# Binding a strand edge on a nascent polypeptide-associated complex protein

The surface in question combines an exposed β-strand edge with a neighbouring helical patch rich in methionine and leucine. It belongs to the nascent polypeptide-associated complex protein of a Nitrososphaerota archaeon, and an 86-residue minibinder covers it.

Target sequence: MKMFRMNRDMRRMLEKMGVKIEELQNVKEVIIRTDKEEYIIKKPAVNLVKMQGTLSFEIIGGEFTKNPLEREEVPIEIKEDDVLLVAKETGVSKDEAEKVLRETNGDIALAILKIQERKSNNP

Starting binder: SEIEVEFELEFKDNGEIFETIAHAIFDEDGNLSMLIIILPIDPEKYKDDPERLKEIAGKALYVNIPKVMEIQEEIKKKKKKKKKKQ

Modelled complex:
């Protein structure tokens, strides 16, 4: 029968170039995120490639999805206790406190600061 | 500043043509900071012949890594010549 010597020979040649390869087992997915885009590769085969003191990757995948990295505002569950705290600290209505809390994505400290800026906009 | 290089290669193995996409990032001195090689084939197609998948993946590395090293050497050469010669 035919004997494939290519894996062993290729591994030896790569070792001569200072490259070491390890298979990463049971990888479910690879996600690569850039400033603008997200690449998702499902059920890939992944090799860790060690060369020149750096860890690198070979990713084998037939199906990958390229998604824009959207910074959509996710509806934030705003806690009533946080609304009351902001309203109490700033003296504004609960409706305004909740509105500003939504603008700051639930950040109480930033919400208080924003409301205080509005109060002092006529110094 | 980092130097980003992207290239595609084709290689032939056993009458089949395969493509790769390589992303390499080098630092200002030409040292390799990151390398990612993408081989866009479906590993599930090779589940009954995993040795064949290993052959293809190994050859993808064998053809791409020398290209990365060649680019690295060109980066280092340009930095050396840029200041020391007229």
């Amino acid at each position: 029968m035919k004997m494939f010597r290519m894996n062993r020979d290729m591994r030896r040649m790569l070792e001569k170039m200072g490259v070491k390869i390890e298979e990463l087992q049971n990888v479910k997915e690879v996600i690569i995120r850039t400033d603008k885009e997200e690449y998702i590769i499902k059920k890939p085969a992944v090799n860790l490639v060690k060369m020149q003191g750096t860890l690198s990757f070979e990713i084998i995948g037939g199906e990958f999805t390229k998604n824009p990295l959207e910074r959509e505002e996710v509806p934030i569950e705003i806690k009533e206790d946080d609304v009351l705290l902001v309203a109490k600290e700033t003296g504004v209505s609960k409706d305004e406190a909740e509105k500003v809390l939504r603008e700051t994505n639930g950040d109480i400290a930033l919400a208080i600061l924003k409301i205080q800026e509005r109060k002092s906009n006529n110094p | 500043s980092e130097i980003e290089v992207e290239f595609e290669l084709e290689f032939k193995d056993n009458g089949e043509i395969f493509e790769t996409i390589a992303h390499a990032i080098f630092d200002e001195d030409g040292n390799l900071s990151m390398l990612i090689i993408i081989l866009p084939i479906d590993p599930e197609k090779y589940k009954d012949d995993p040795e064949r998948l290993k052959e293809i993946a190994g050859k993808a590395l064998y053809v791409n890594i020398p290209k990365v090293m060649e680019i690295q050497e060109e980066i280092k050469k340009k930095k050396k010549k840029k200041k020391k010669k007229q």

The binder's third strand pairs with target F57, I59 and G61 through the backbones of L35, I37 and L39. Its helix lays L61, Y62 and I65 against hydrophobic side chains. Target residues are always marked as such; all others are the binder's.

All structures and binding changes here come from computational prediction, with nothing measured. Each mutant is built on and compared with the incumbent, the best design so far, which stays unless a mutant beats it.

## 1. L35→A, I41→D, G58→K

Combining L35→A, I41→D and G58→K gives a mutant predicted to bind worse. A35 and D41 keep their backbone hydrogen bonds but lose packing against target S56 and I60 respectively, while K58 finds no steady partner. Backbone pairing may need side-chain support.

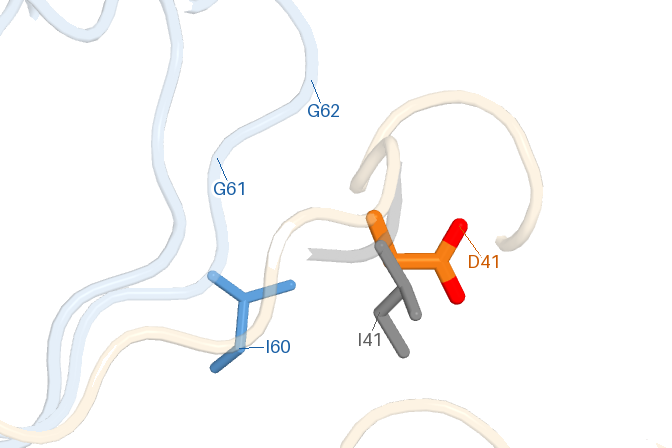
I41→D beside target I60, G61 and G62, with the old side chain gray, the new one orange and target residues blue. These views use one predicted model apiece and draw its polar contacts as dashes; the text goes by what most predictions agree on, which may be fewer bonds.

## 2. E55→N, L61→R

With E55→N and L61→R in the helix, a much weaker binder is expected. R61 forms a salt bridge with target E58 but leaves target V49, N55 has no lasting contact, and the binder shifts. An ion pair may poorly repay placing charge on a hydrophobic patch.

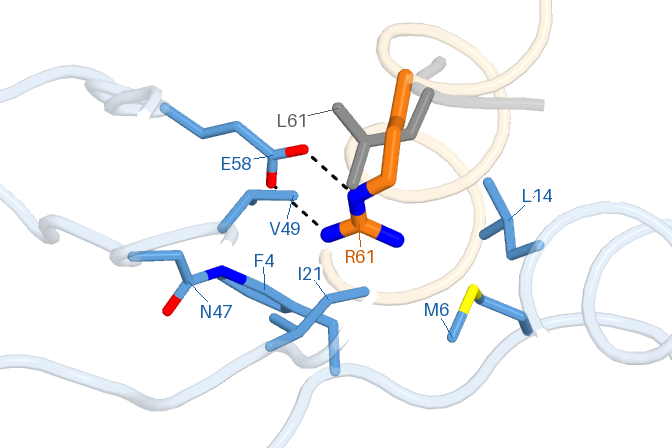
L61→R among target L14, I21, V49 and E58.

## 3. P43→G, Q72→R

The mutant carrying P43→G and Q72→R is predicted to bind worse. Loop position 43 loses target A45 and I60, and helix position 72 loses its hydrogen bond to target Q52. I41's backbone bonds also disappear, perhaps because glycine loosens the loop.

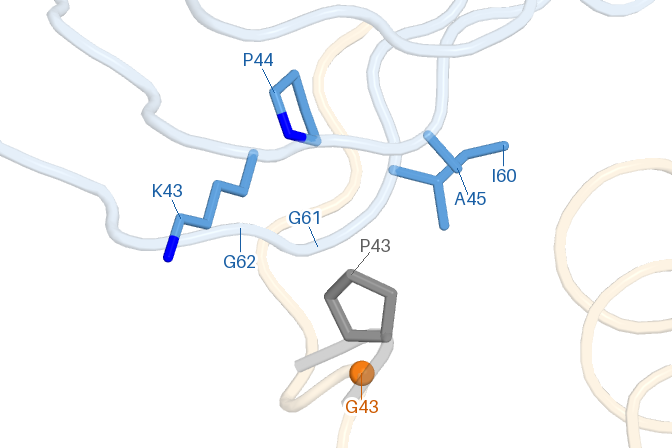
P43→G near target A45, I60, G61 and G62.

## 4. I37→M, I65→M

I37→M and I65→M are expected to make a weaker binder. M37 preserves its strand contacts, while M65 trades target V19 for target M17. Flexible methionines may brace the interface less well than branched isoleucines.

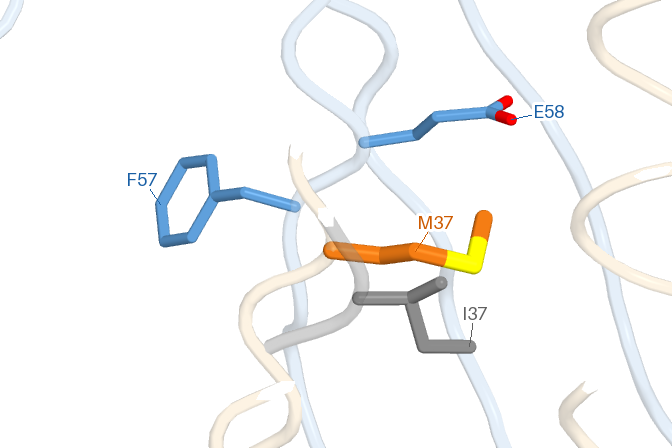
I37→M beside target F57 and E58.

## 5. L32→M, L35→Y, A57→L

After L32→M, L35→Y and A57→L, the design is predicted to bind far worse. The original residues lie against target M51, against target S56 and near target I60, respectively. Crowding is plausible, but the mutant cannot be placed reliably enough to tell.

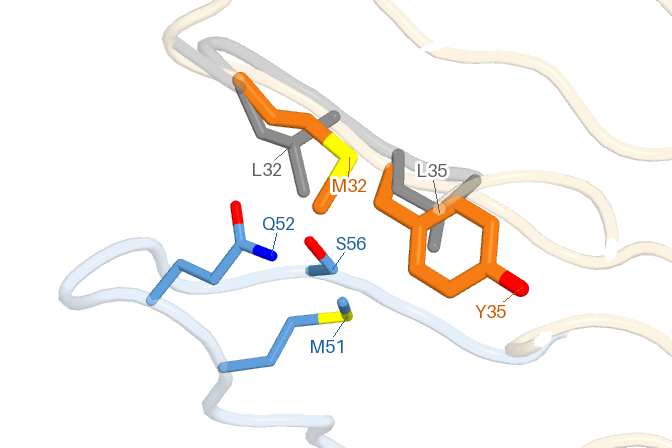
L35→Y and L32→M overlaid on the incumbent's pose, near target M51, Q52 and S56.

## 6. G58→L, P66→M

G58→L with P66→M is predicted to bind better. Where glycine only grazes the target helix, L58 rests against target N7, R11 and L14. M66 gives up proline's contact with target M17. Filling a gap may help, as may replacing two poor helix formers. Both mutations pass into the new incumbent.

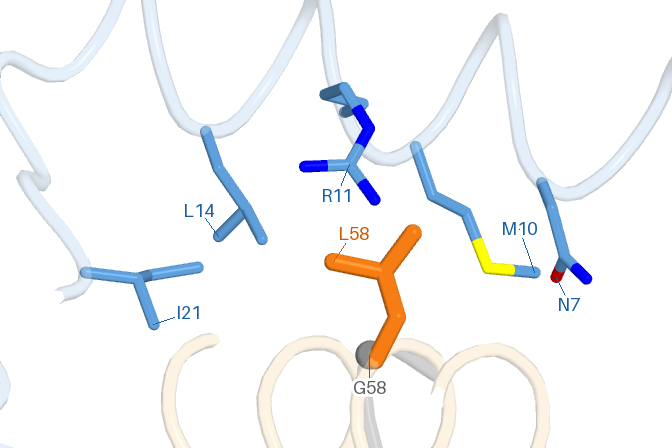
G58→L facing target N7, M10, R11 and L14.

## 7. L35→Q, E55→D

L35→Q and E55→D leave predicted binding about the same. Q35 loses target S56 but stays paired with target F57, and the shorter D55 only brushes target N7. New contacts, including L32 with target T54, may compensate.

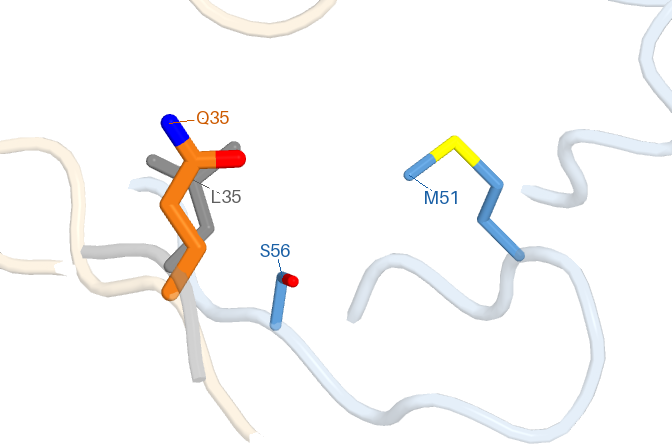
L35→Q near target M51 and S56.

## 8. Y62→F, K78→I

A comparable binder is expected from Y62→F and K78→I. F62 retains target M10, M13 and L14, suggesting that tyrosine's hydroxyl is dispensable. I78 reaches target I112, outside the main site, without evident benefit.

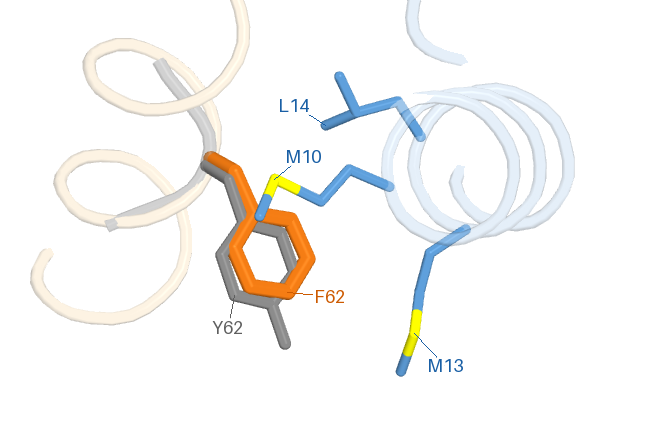
Y62→F against target M10, M13 and L14, with the old binder overlaid on the new pose.

## 9. N14→F, M34→Q, I38→W

The combination N14→F, M34→Q and I38→W is predicted to bind worse. F14 meets target M3, Q34 changes little, and W38 exchanges target I32 for target I59, G61 and F64. However, binder I41 loses its backbone bond to target G61, so the bulky indole may disturb the pairing.

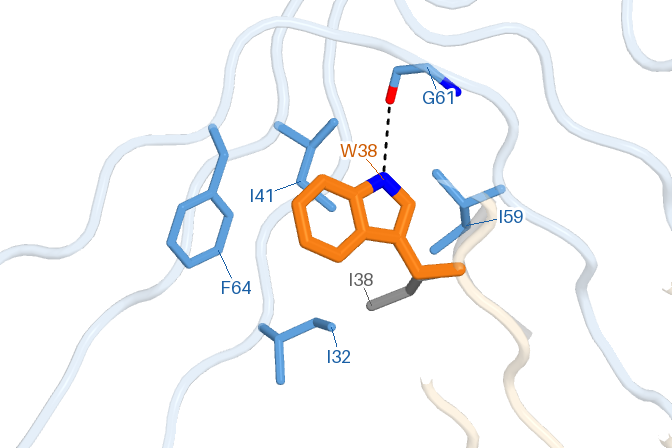
I38→W among target I32, I41, I59, G61 and F64.

## 10. D13→F, R52→K, K85→L

Predicted binding holds steady with D13→F, R52→K and K85→L. F13, on the first strand, gains target M3, apparently to little effect. Helix positions 52 and 85 have no stable partner before or after.

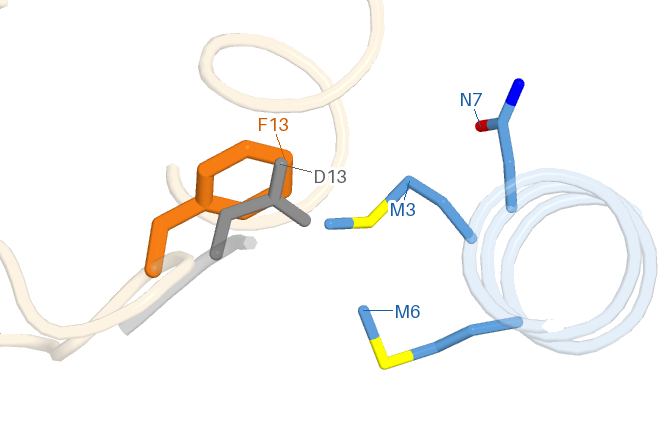
D13→F near target M3, M6 and N7.

## 11. I36→V, L58→I

I36→V plus L58→I is predicted to bind about as well as the incumbent. Strand position 36 remains marginal, while I58 keeps only target R11. Leucine's full reach seems unnecessary here.

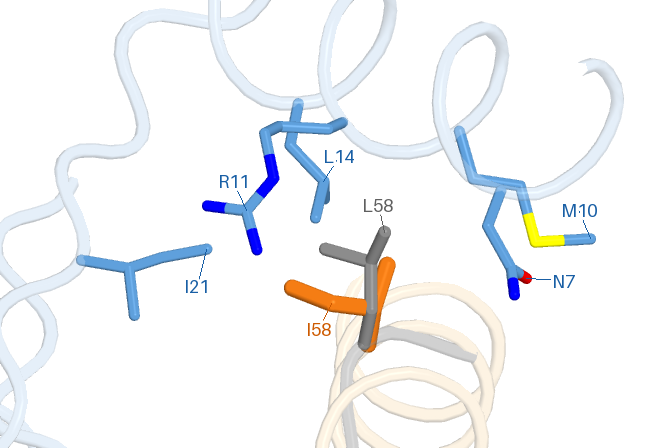
L58→I facing target N7, R11 and L14.

## 12. Y62→F, M69→K

Y62→F and M69→K bring no clear change in predicted binding. F62 keeps tyrosine's partners, and K69 still lies against target M17, probably using the hydrocarbon part of its side chain.

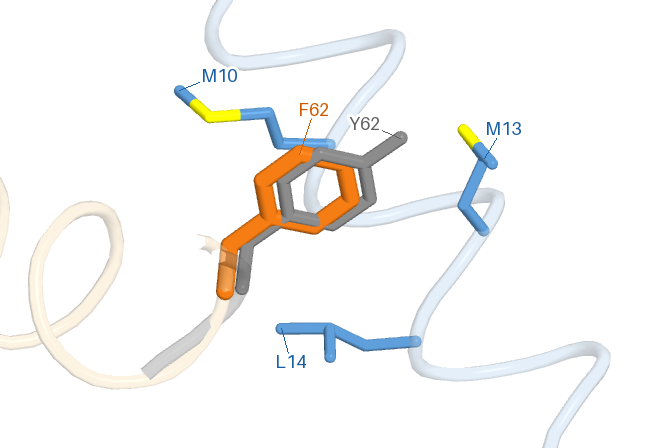
Y62→F beside target M10, M13 and L14.

## 13. I38→F, L39→M, R52→H

With I38→F, L39→M and R52→H, a similarly strong binder is expected. F38 swaps target I32 for target I59, M39 preserves both strand pairing and contact with target I60, and H52 stays uninvolved. These hydrophobic replacements appear to fit.

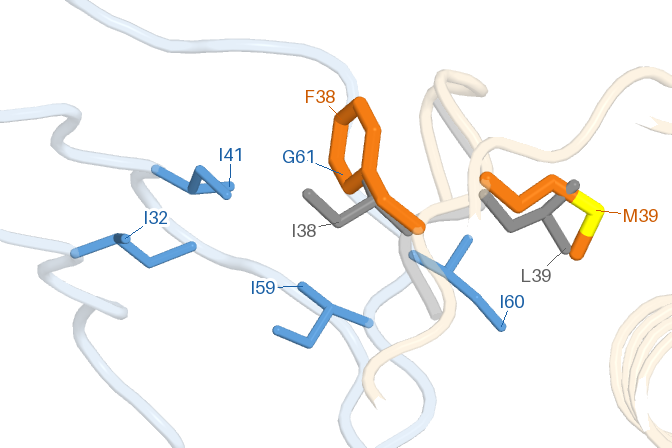
I38→F and L39→M among target I32, I41, I59 and I60.

## 14. D13→I, L35→W, I65→L

A weaker binder is expected from D13→I, L35→W and I65→L. W35 loses the backbone bond to target F57, L65 moves from target V19 to target M17, and I13 finds no partner. Either the disturbed strand or the altered helix packing could be responsible.

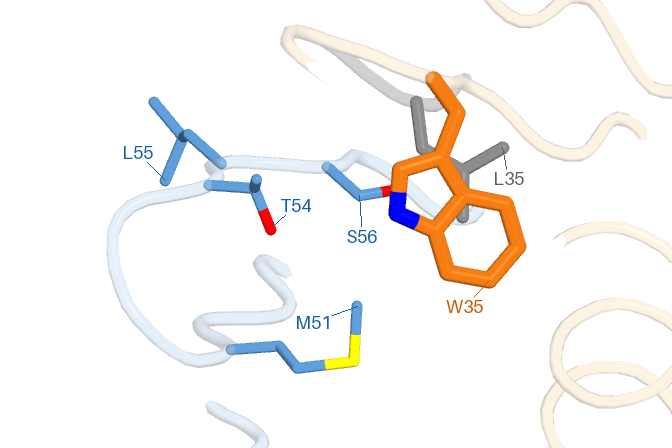
L35→W near target M51, T54, L55 and S56.

## 15. H23→F, E55→D, Y62→F

Together, H23→F, E55→D and Y62→F give a design predicted to bind better. On the second strand, F23 settles against target I32, T34 and Y39, where histidine has no steady contact. D55 hydrogen-bonds to target N7, and F62 keeps its partners. Since the latter two mutations also occur in neutral mutants, F23 is the likeliest contributor, though it is not tested alone. All three enter the incumbent.

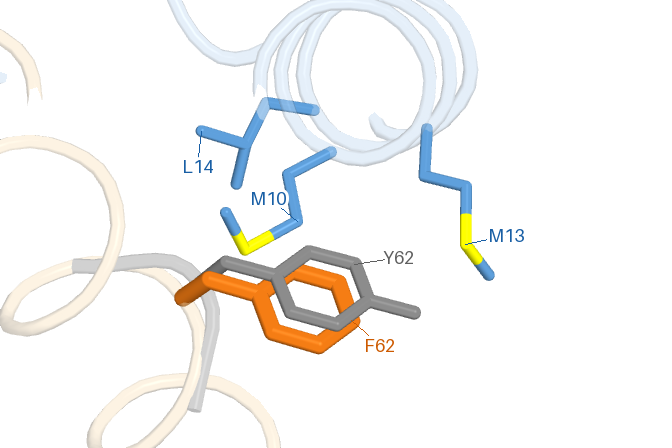
Y62→F with target M10, M13 and L14.

## 16. S33→K, P43→W

S33→K with P43→W is predicted to bind no better or worse. K33, like serine, only skims target T54. W43 spreads from target I60 onto target P44, A45 and G61, but binder I41 loses its bond to target G61, possibly cancelling the gain.

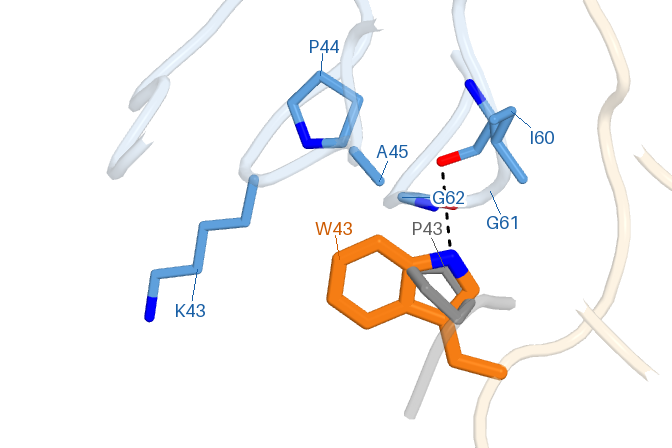
P43→W near target P44, A45, I60 and G61, with the old binder overlaid on the new pose.

## 17. S33→K, K81→R

Expected binding is essentially unchanged by S33→K and K81→R. Position 33 stays at the fringe of target T54, and neither side chain at helix position 81 engages the target.

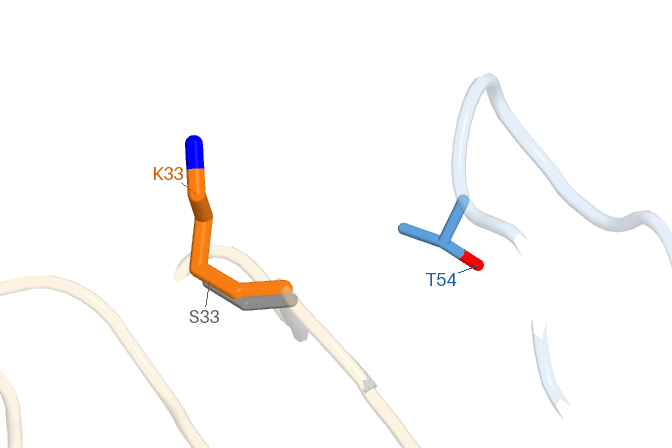
S33→K beside target T54.

## 18. E6→D, D13→S, N14→S

E6→D, D13→S and N14→S yield a predicted tie with the incumbent. Shortening E6 removes both a hydrogen bond to target Y39 and a close approach to the like-charged target E37, effects that may offset each other. The serines remain peripheral.

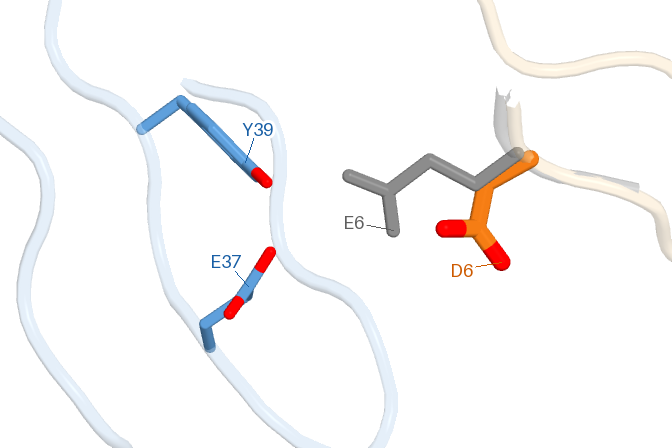
E6→D near target E37 and Y39.

## 19. F23→W, L35→T, L39→I

The mutant with F23→W, L35→T and L39→I is predicted to bind about equally well. W23 keeps only target Y39, T35 and I39 preserve the backbone pairing, and I39 adds target E58. Both β-branched residues suit a strand, which may balance the lost packing.

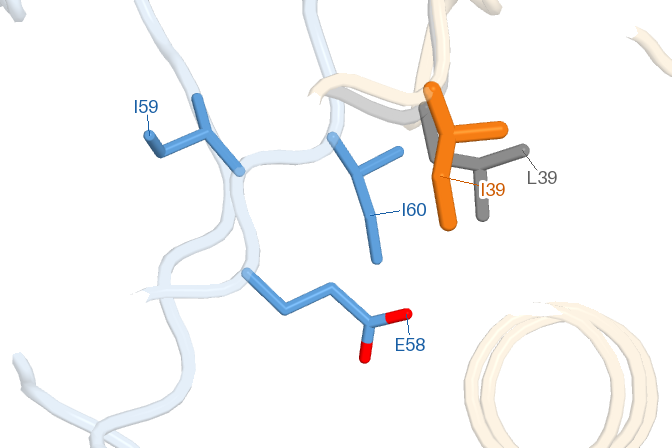
L39→I beside target E58, I59 and I60.

## The resulting design

Mutant 15 is the best overall and is predicted to bind better than the start. It carries H23→F, E55→D, G58→L, Y62→F and P66→M.

Final binder: SEIEVEFELEFKDNGEIFETIAFAIFDEDGNLSMLIIILPIDPEKYKDDPERLKDIALKALFVNIMKVMEIQEEIKKKKKKKKKKQ

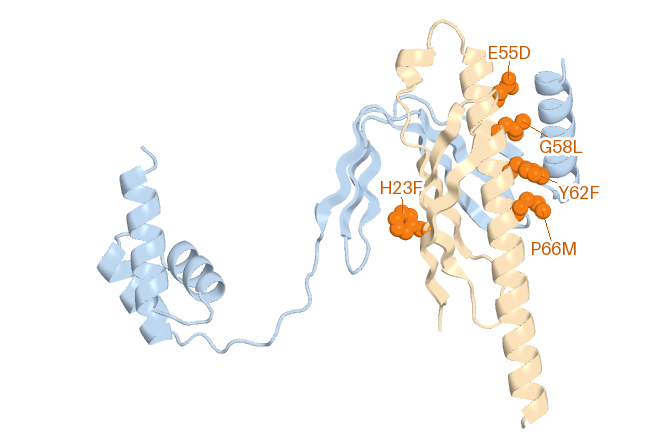
The final complex, with the target pale blue, the binder pale orange and side chains that differ from the start as orange spheres.

## What this target wants

The predictions favor intact backbone pairing from binder positions 35, 37, 39 and 41 to the target strand, supported by hydrophobic side chains at 39, 41 and 43 around target I60. Position 35 accepts leucine, glutamine or threonine.

On the helix, they favor leucine or isoleucine at 58, an aromatic ring at 62, leucine at 61 and isoleucine at 65, covering the target's hydrophobic patch. Phenylalanine at 23 extends the interface toward target I32 and Y39, and aspartate at 55 can bond to target N7.

Changes to avoid, though seen only in combinations, include alanine or large aromatics at 35, tryptophan at 38, charge at 41 or 61, glycine at 43, and replacements at 65 that abandon target V19. Extra bulk brings no predicted gain when it comes with a lost hydrogen bond between the paired strands.